# Side-chain changes in a minibinder against a RelE/ParE family toxin

The target is a type II toxin-antitoxin system RelE/ParE family toxin from Bacteroidota: MKFEIVELDEFSGVKASIYSVFIDDANTTLFDQFVQENETLYPDELGSILDRLEIIGHFTGAREHYFKLNEGTLGDGVCALYDSPDKKLRLYSIRYGSTCIVLGGGGNKNVRALQEDEKLKQENYLLRYISKKIT

The starting design is a 71-residue minibinder: QSTRELFLELLRLIRSFEESGDFSEESFERAQSAFFNFIRALEEDPGFSQKDRNEAVIQFLNFAIRFADHQ

Folding the sequences together gives this model.
């Protein structure tokens, strides 16, 4: 399985660049999968996360308080961005300072972390590996 | 060291390691240290080129993927 890091041009701006992981086998990014999986059932919540990404890229950078650290079982260094105000969705990420974030997968808060889905575990393995090495 | 100098140092290291096929733990740690030095400099340099910031991040993270594949 091959991965590569790609920039999400629509959210990246002068304050921060935003990236995701492209999965060759799936021909899509983890971020696009997250959007596709949640846009029908959680459109308002997803919109909240997309709005935050725009704010991060163009206006504020990746402020620490936008994220929760060590969420679930993804390991050290991985944090999560939540929708506002109900926090129903979570989007896993790595922050490098305030100027760079890499988006992994995510989903509904009530769904267990990636360790219970072997396919999603494989697709997010690199994000967790990089996070562990950096910390 | 300026943000520009840290940028160039990072890219030179990555290119050198990739061209020589050096995906050792030692080389990754050197590239990682250079990356964090660059990231820290960016916090103090809001005018640094967005295009160059993106190039550095892409090059390092894809180097990290290749490092992981060699383990």

Binder helices 2 and 3 form the interface. Helix 2 lies against target Tyr96, the Gly97–Ser98 loop, and the helical residues Lys133 and Ile134. Helix 3 runs from the target's Gly13–Val14 loop across strands bearing Ile5, Glu7 and Tyr19, ending near target Tyr129.

All complexes here are modelled, and the binding outcomes are predicted from them, not measured. Each candidate makes changes to the working design, the best binder so far.

## 1. Asn54Lys + Ile58Ala

In helix 3, Asn54 hydrogen-bonds to target Glu7 and Tyr19, and Ile58 rests against target Ile5, Val6 and Tyr19. Our model suggests that the pair severely hinders recognition, and it is dropped. Lys54 forms a salt bridge with target Glu7, but Ala58 only grazes target Tyr19. The ion pair probably cannot repay the lost hydrophobic packing.

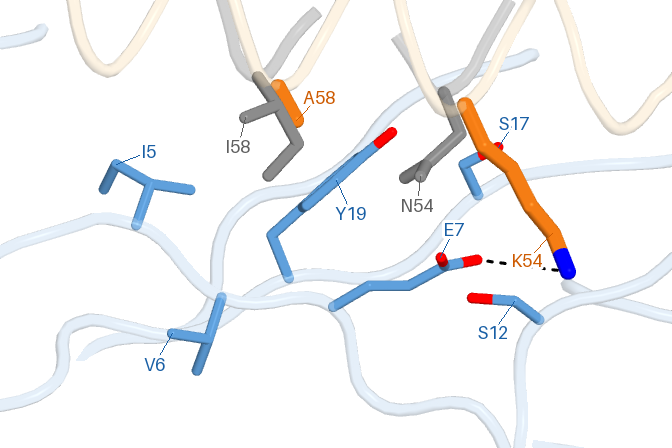
Asn54Lys + Ile58Ala near target Ile5, Glu7 and Tyr19, with old side chains gray, new ones orange and target residues blue. Here and below, any dashes link polar atoms that lie close in one sampled model; the text follows the consensus of the predictions, so the two can differ.

## 2. Phe36Ala + Gln71Asp

Phe36 in helix 2 contacts target Tyr96 and Ile134, while the terminal Gln71 brushes target Tyr129. These changes are likely detrimental to predicted binding, so the working design stands. Asp71 hydrogen-bonds to target Tyr129, but Ala36 makes no lasting contact. A polar bond at the chain end seems a poor substitute for aromatic packing.

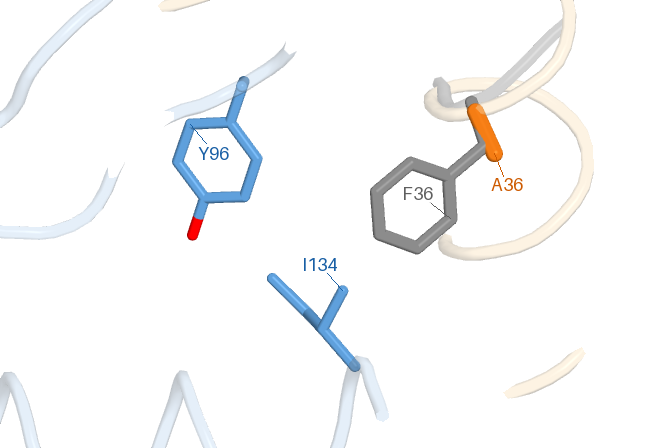
Phe36Ala beside target Tyr96 and Ile134.

## 3. Glu25Asp + Glu43Leu

In helix 2, Glu25 forms a salt bridge with target Lys133, and Glu43 hydrogen-bonds to the backbone and side chain of target Ser98. With these changes, predicted binding gets much worse, and neither is kept. The binder cannot be placed reliably. One plausible cause is that a leucine side chain cannot hydrogen-bond to the loop.

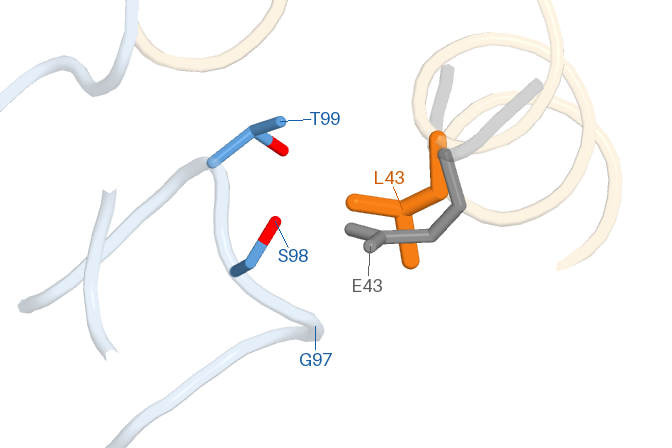
Glu43Leu, overlaid on the working design's pose, near target Gly97, Ser98 and Thr99.

## 4. Glu25Arg + Arg53Val

Glu25 pairs with target Lys133, and Arg53 in helix 3 hydrogen-bonds to target Ser17 and the Gly13 and Val14 backbone. The prediction: a far worse binder, which is set aside. Arg25 contacts target Ile134 instead, and Val53 scarcely reaches target Ser17 and Tyr19. Losing arginine's long reach and hydrogen-bond donors at position 53 probably matters, though the charge reversal at 25 may contribute.

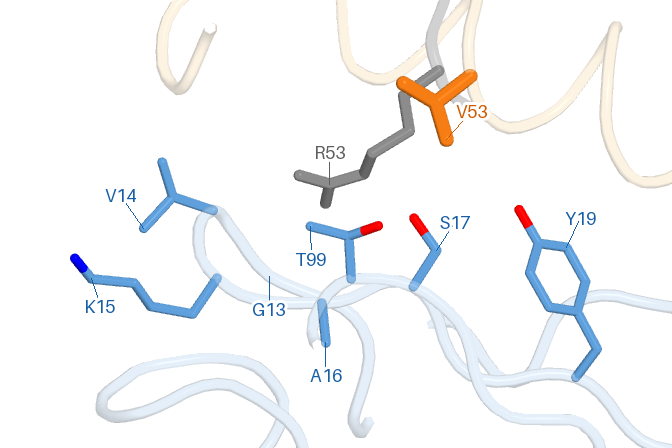
Arg53Val near target Gly13, Val14, Ser17 and Tyr19.

## 5. Asn54Ser + Val57Met

Asn54 bonds to target Glu7 and Tyr19, and Val57, one turn along, touches target Tyr19 and Cys100. Computationally, this candidate binds comparably to the working design, which is retained. Ser54 hydrogen-bonds to target Glu7 and Ser17, and Met57 keeps valine's partners. Each replacement appears to preserve its position's role, one polar and one hydrophobic.

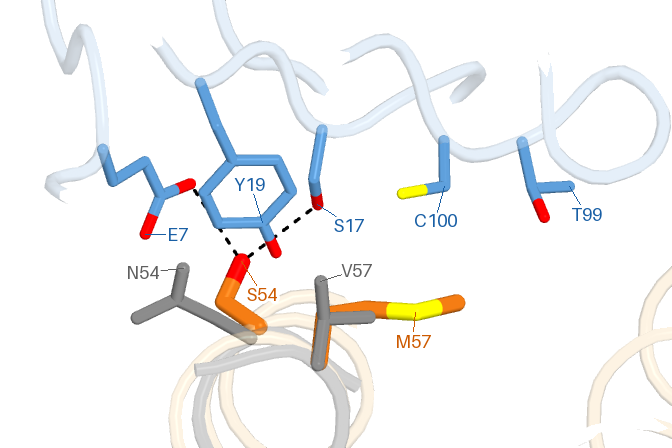
Asn54Ser + Val57Met near target Glu7, Ser17, Tyr19 and Cys100.

## 6. Phe28Asp + Phe36Tyr

In helix 2, Phe28 lies against target Lys133, and Phe36 against target Tyr96 and Ile134. Our model suggests that these changes hinder recognition, and they are discarded. Asp28 hardly meets the lysine despite its opposite charge, and Tyr36 holds no stable contact. Both sites may prefer nonpolar surface, with even an added hydroxyl unwelcome at 36.

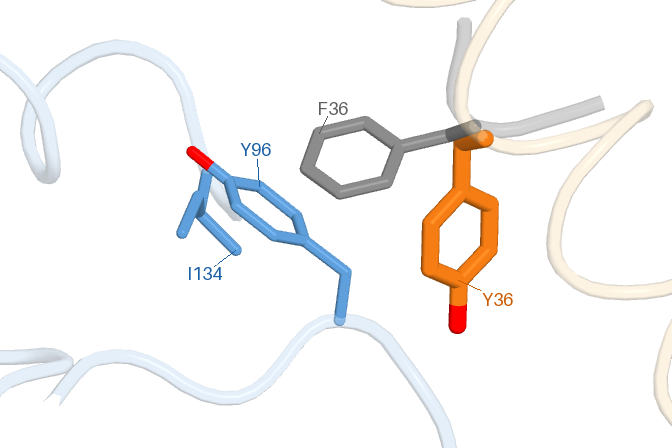
Phe36Tyr beside target Tyr96 and Ile134.

## 7. Glu25Asp + Glu43Asp

Glu25 pairs with target Lys133, and Glu43 engages target Gly97 and Ser98. Shortening both is likely beneficial for predicted binding, and this candidate becomes the working design. Asp25 gives up the salt bridge, while Asp43 keeps the hydrogen bonds to target Ser98. Binder Phe35 and Ala64 gain contact with target Ile134, and binder Gln32 trades a backbone bond to target Lys133 for one to Thr135.

Candidate 3 differs only in having leucine at 43, so aspartate is clearly favored over leucine there. The gain over the starting design may reflect a small repositioning of the binder and cannot be assigned to either change alone.

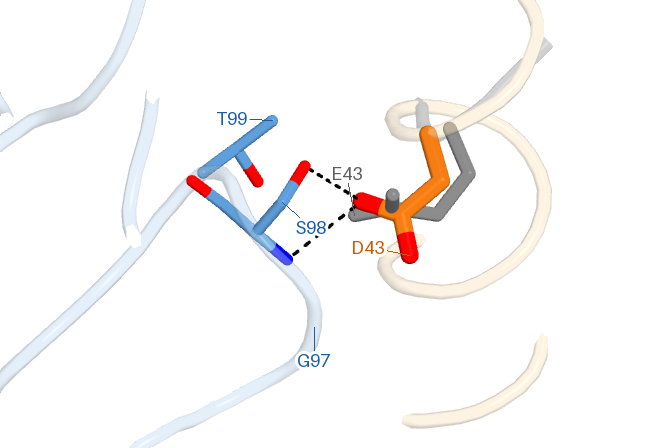
Glu43Asp beside target Gly97, Ser98 and Thr99.

## 8. Phe28Ile + Ala68Tyr

Phe28 touches target Lys133, and Ala68, late in helix 3, sits against target Tyr129 and Lys133. Here, predicted binding gets worse, and the working design stays. Ile28 loses steady contact, while Tyr68 meets target Leu126 and Tyr129. Binder Asn62 and Ala64 also lose packing, which suggests that the larger ring shifts helix 3.

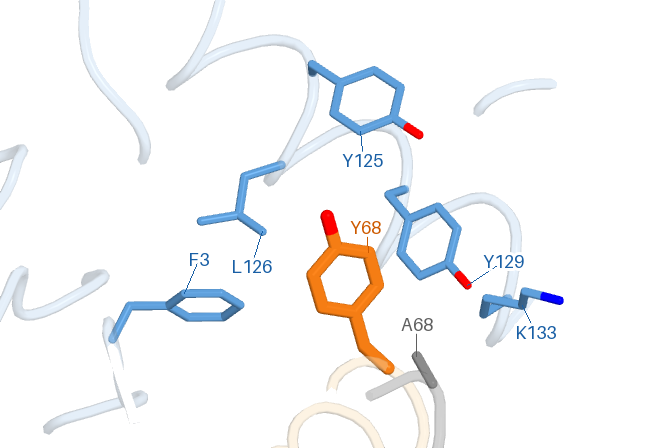
Ala68Tyr near target Leu126, Tyr129 and Lys133.

## 9. Ile39Leu + Asn62Tyr

Ile39 in helix 2 contacts target Tyr96, and Asn62 in helix 3 hydrogen-bonds to the backbone of target Ile5. The computed result: a much worse binder, not carried forward. No dependable complex emerges, so contacts cannot explain the loss. A bulky ring may be unable to replace a small amide against the strand backbone.

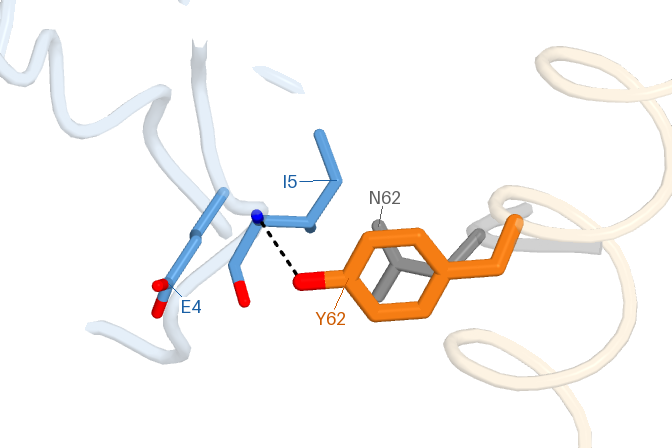
Asn62Tyr beside target Glu4 and Ile5.

## 10. Ile39Gly + Ile65Val

Ile39 touches target Tyr96, and Ile65 in helix 3 nestles among target Phe3, Ile5 and Ile130. Computationally, this candidate binds far less favorably than the working design and is dropped. Gly39 barely reaches the tyrosine, and Val65 retains only target Ile5. Both changes remove hydrophobic surface, a likely cause, and glycine may also destabilize helix 2.

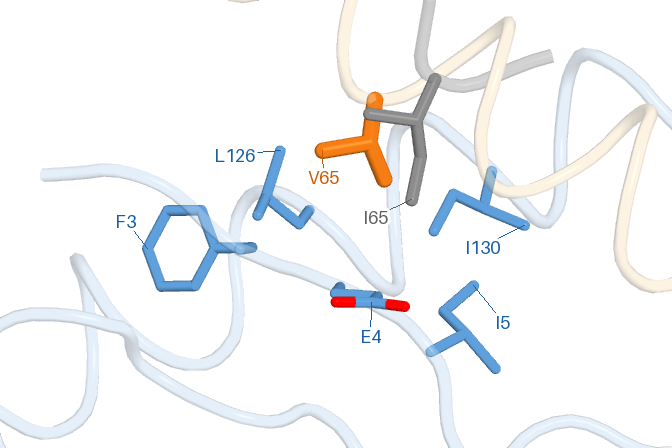
Ile65Val near target Phe3, Ile5 and Ile130.

## 11. Gln50Asn + Ile65Tyr

Gln50, early in helix 3, contacts target Gly13 and bonds to the Val14 backbone, while Ile65 meets target Phe3, Ile5 and Ile130. Our model suggests that the pair greatly hinders recognition, so it is not kept. Asn50 only skims the loop. Tyr65 reaches target Met1, Phe3 and Leu126 but leaves Ile5 and Ile130. Asparagine seems too short for its site, and tyrosine too large.

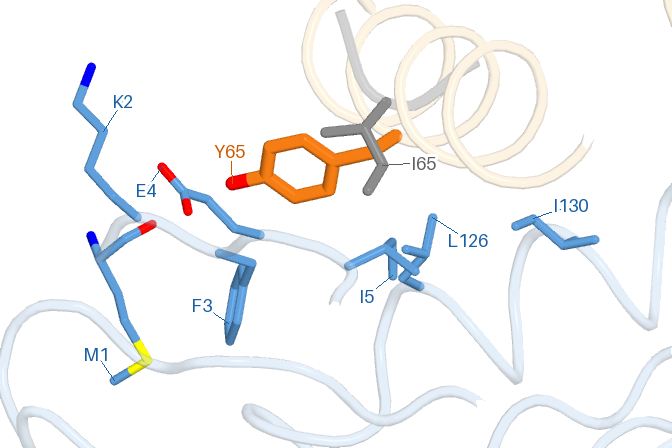
Ile65Tyr near target Met1, Phe3, Ile5, Leu126 and Ile130.

## 12. Gln32Arg + Val57Phe

Gln32 in helix 2 hydrogen-bonds to the backbone of target Ile134 and Thr135, and Val57 touches target Tyr19. These changes are likely beneficial for predicted binding, and both join the working design. Arg32 keeps the backbone bonds, Phe57 spreads across target Ser17, Tyr19, Thr99 and Cys100, and binder Leu61 gains target Tyr19 and Val102. The ring probably fills space that valine left open, and arginine may suit the target's carboxyl end, but their effects are not separated.

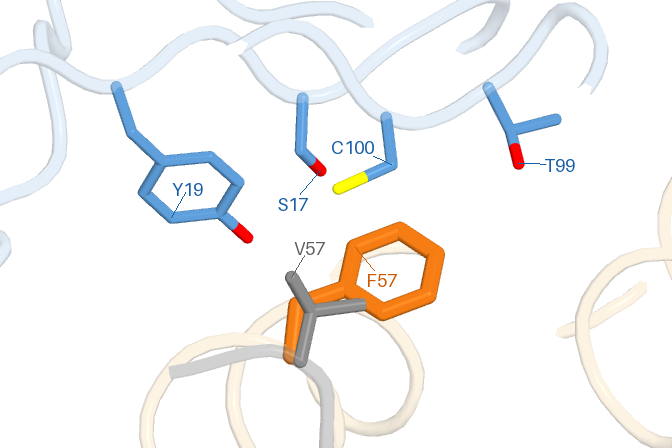
Val57Phe among target Ser17, Tyr19, Thr99 and Cys100.

## 13. Asp43Gly + Asn62Phe

Asp43 hydrogen-bonds to target Ser98, and Asn62 to the backbone of target Ile5. When it comes to this pair, predicted binding gets much worse, and the working design is unchanged. The binder's placement is uncertain. Neither new residue offers side-chain hydrogen bonds, so each helix plausibly loses a polar anchor.

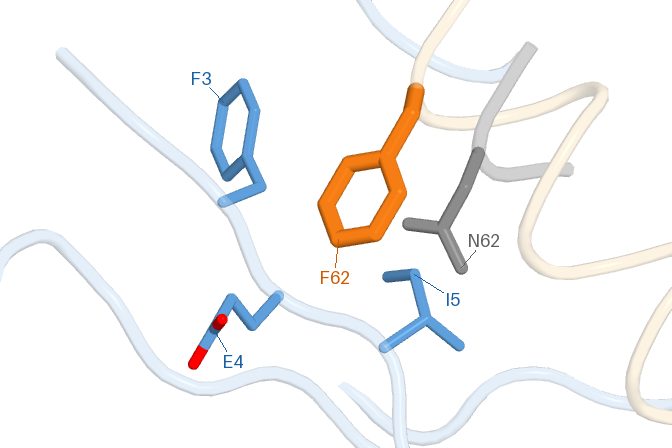
Asn62Phe near target Phe3, Glu4 and Ile5.

## 14. Gln50Arg + Leu61Asn

Gln50 holds the target's Gly13–Val14 loop, and Leu61, midway along helix 3, covers target Ile5, Tyr19 and Val102. The modelled outcome: a far worse binder, which is discarded. Arg50 forms salt bridges with target Glu7 and Asp9, but Asn61 keeps only target Ile5, and binder Asn54 and Phe57 lose contacts. A polar amide on this hydrophobic patch probably costs more than the salt bridges return.

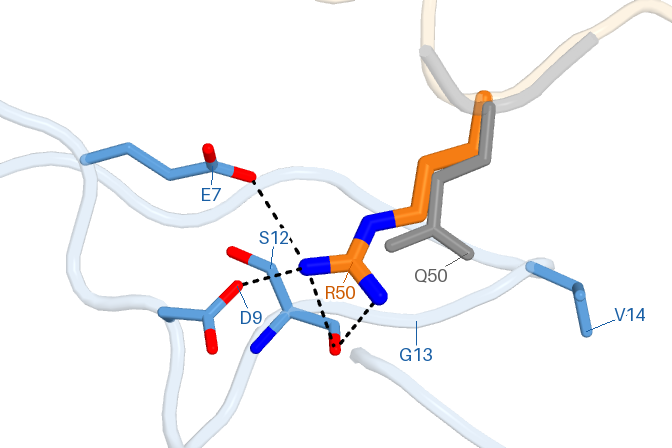
Gln50Arg near target Glu7, Asp9, Ser12 and Gly13.

## 15. Phe28Glu + Phe60Trp

Phe28 rests on target Lys133, and Phe60 in helix 3 on target Ile134. Computationally, this candidate binds less favorably than the working design, which is retained. Glu28 finds no steady partner, and Trp60 only brushes target Ile134. Binder Arg32, Phe35 and Phe36 lose contacts with that isoleucine as Leu61 and Ile65 gain them, suggesting that the larger indole rearranges the local fit.

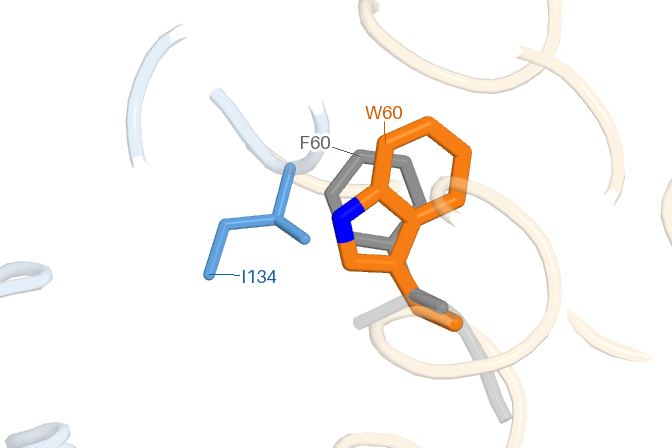
Phe60Trp beside target Ile134.

## 16. Arg32Glu + Phe57Tyr

Arg32 bonds to the backbone of target Ile134 and Thr135, and Phe57 contacts target Ser17, Tyr19, Thr99 and Cys100. Our model suggests that the pair strongly hinders recognition, and it is set aside. Without a trustworthy pose, any reason is tentative. Glutamate cannot donate hydrogen bonds as glutamine and arginine do, and the hydroxyl of Tyr57 may not fit.

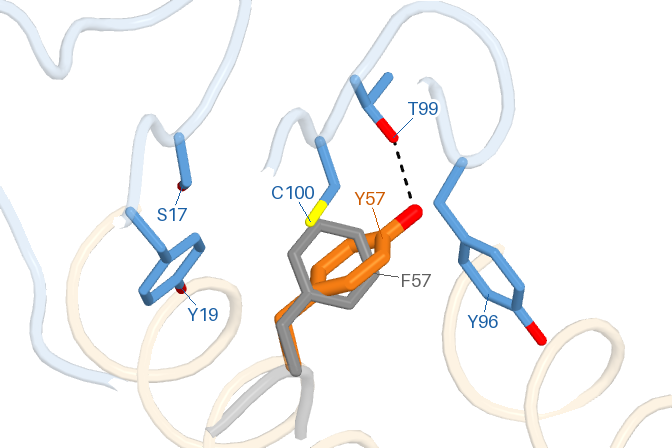
Phe57Tyr among target Ser17, Tyr19, Tyr96, Thr99 and Cys100.

## The final design and what the target favors

The best design comes from candidate 12, carries Glu25Asp + Gln32Arg + Glu43Asp + Val57Phe, and is predicted to bind better than the start: QSTRELFLELLRLIRSFEESGDFSDESFERARSAFFNFIRALDEDPGFSQKDRNEAFIQFLNFAIRFADHQ

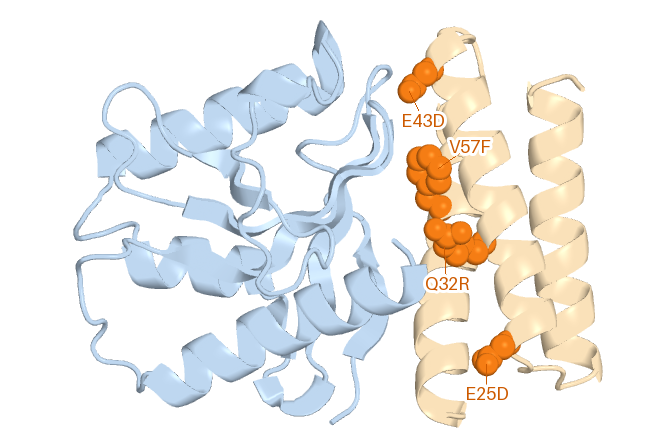
The final complex, with the target pale blue, the binder pale orange and side chains that differ from the start as orange spheres.

Because changes come in pairs, most preferences at single positions are inferred. The predictions favor a closely fitted hydrophobic face. On binder helix 3, this means phenylalanine at 57 and full-sized aliphatic side chains at 58, 61 and 65, covering the strands around target Ile5 and Tyr19. Binder Phe35, Phe36, Ile39 and Phe60 together cover target Tyr96 and Ile134, and binder Phe28 suits target Lys133.

Around this face, the predictions favor polar side chains that reach the target's backbone: arginine at binder positions 32 and 53, aspartate at 43, glutamine at 50 and asparagine at 62. Position 54 accepts a small polar residue, and the salt bridge from 25 appears dispensable.

The predictions disfavor shrinking the hydrophobic residues or making them more polar, replacing polar anchors with nonpolar groups, and adding aromatic bulk at 60, 62, 65 or 68. In these candidates, a new salt bridge or hydrogen bond never makes up for lost central packing in predicted binding.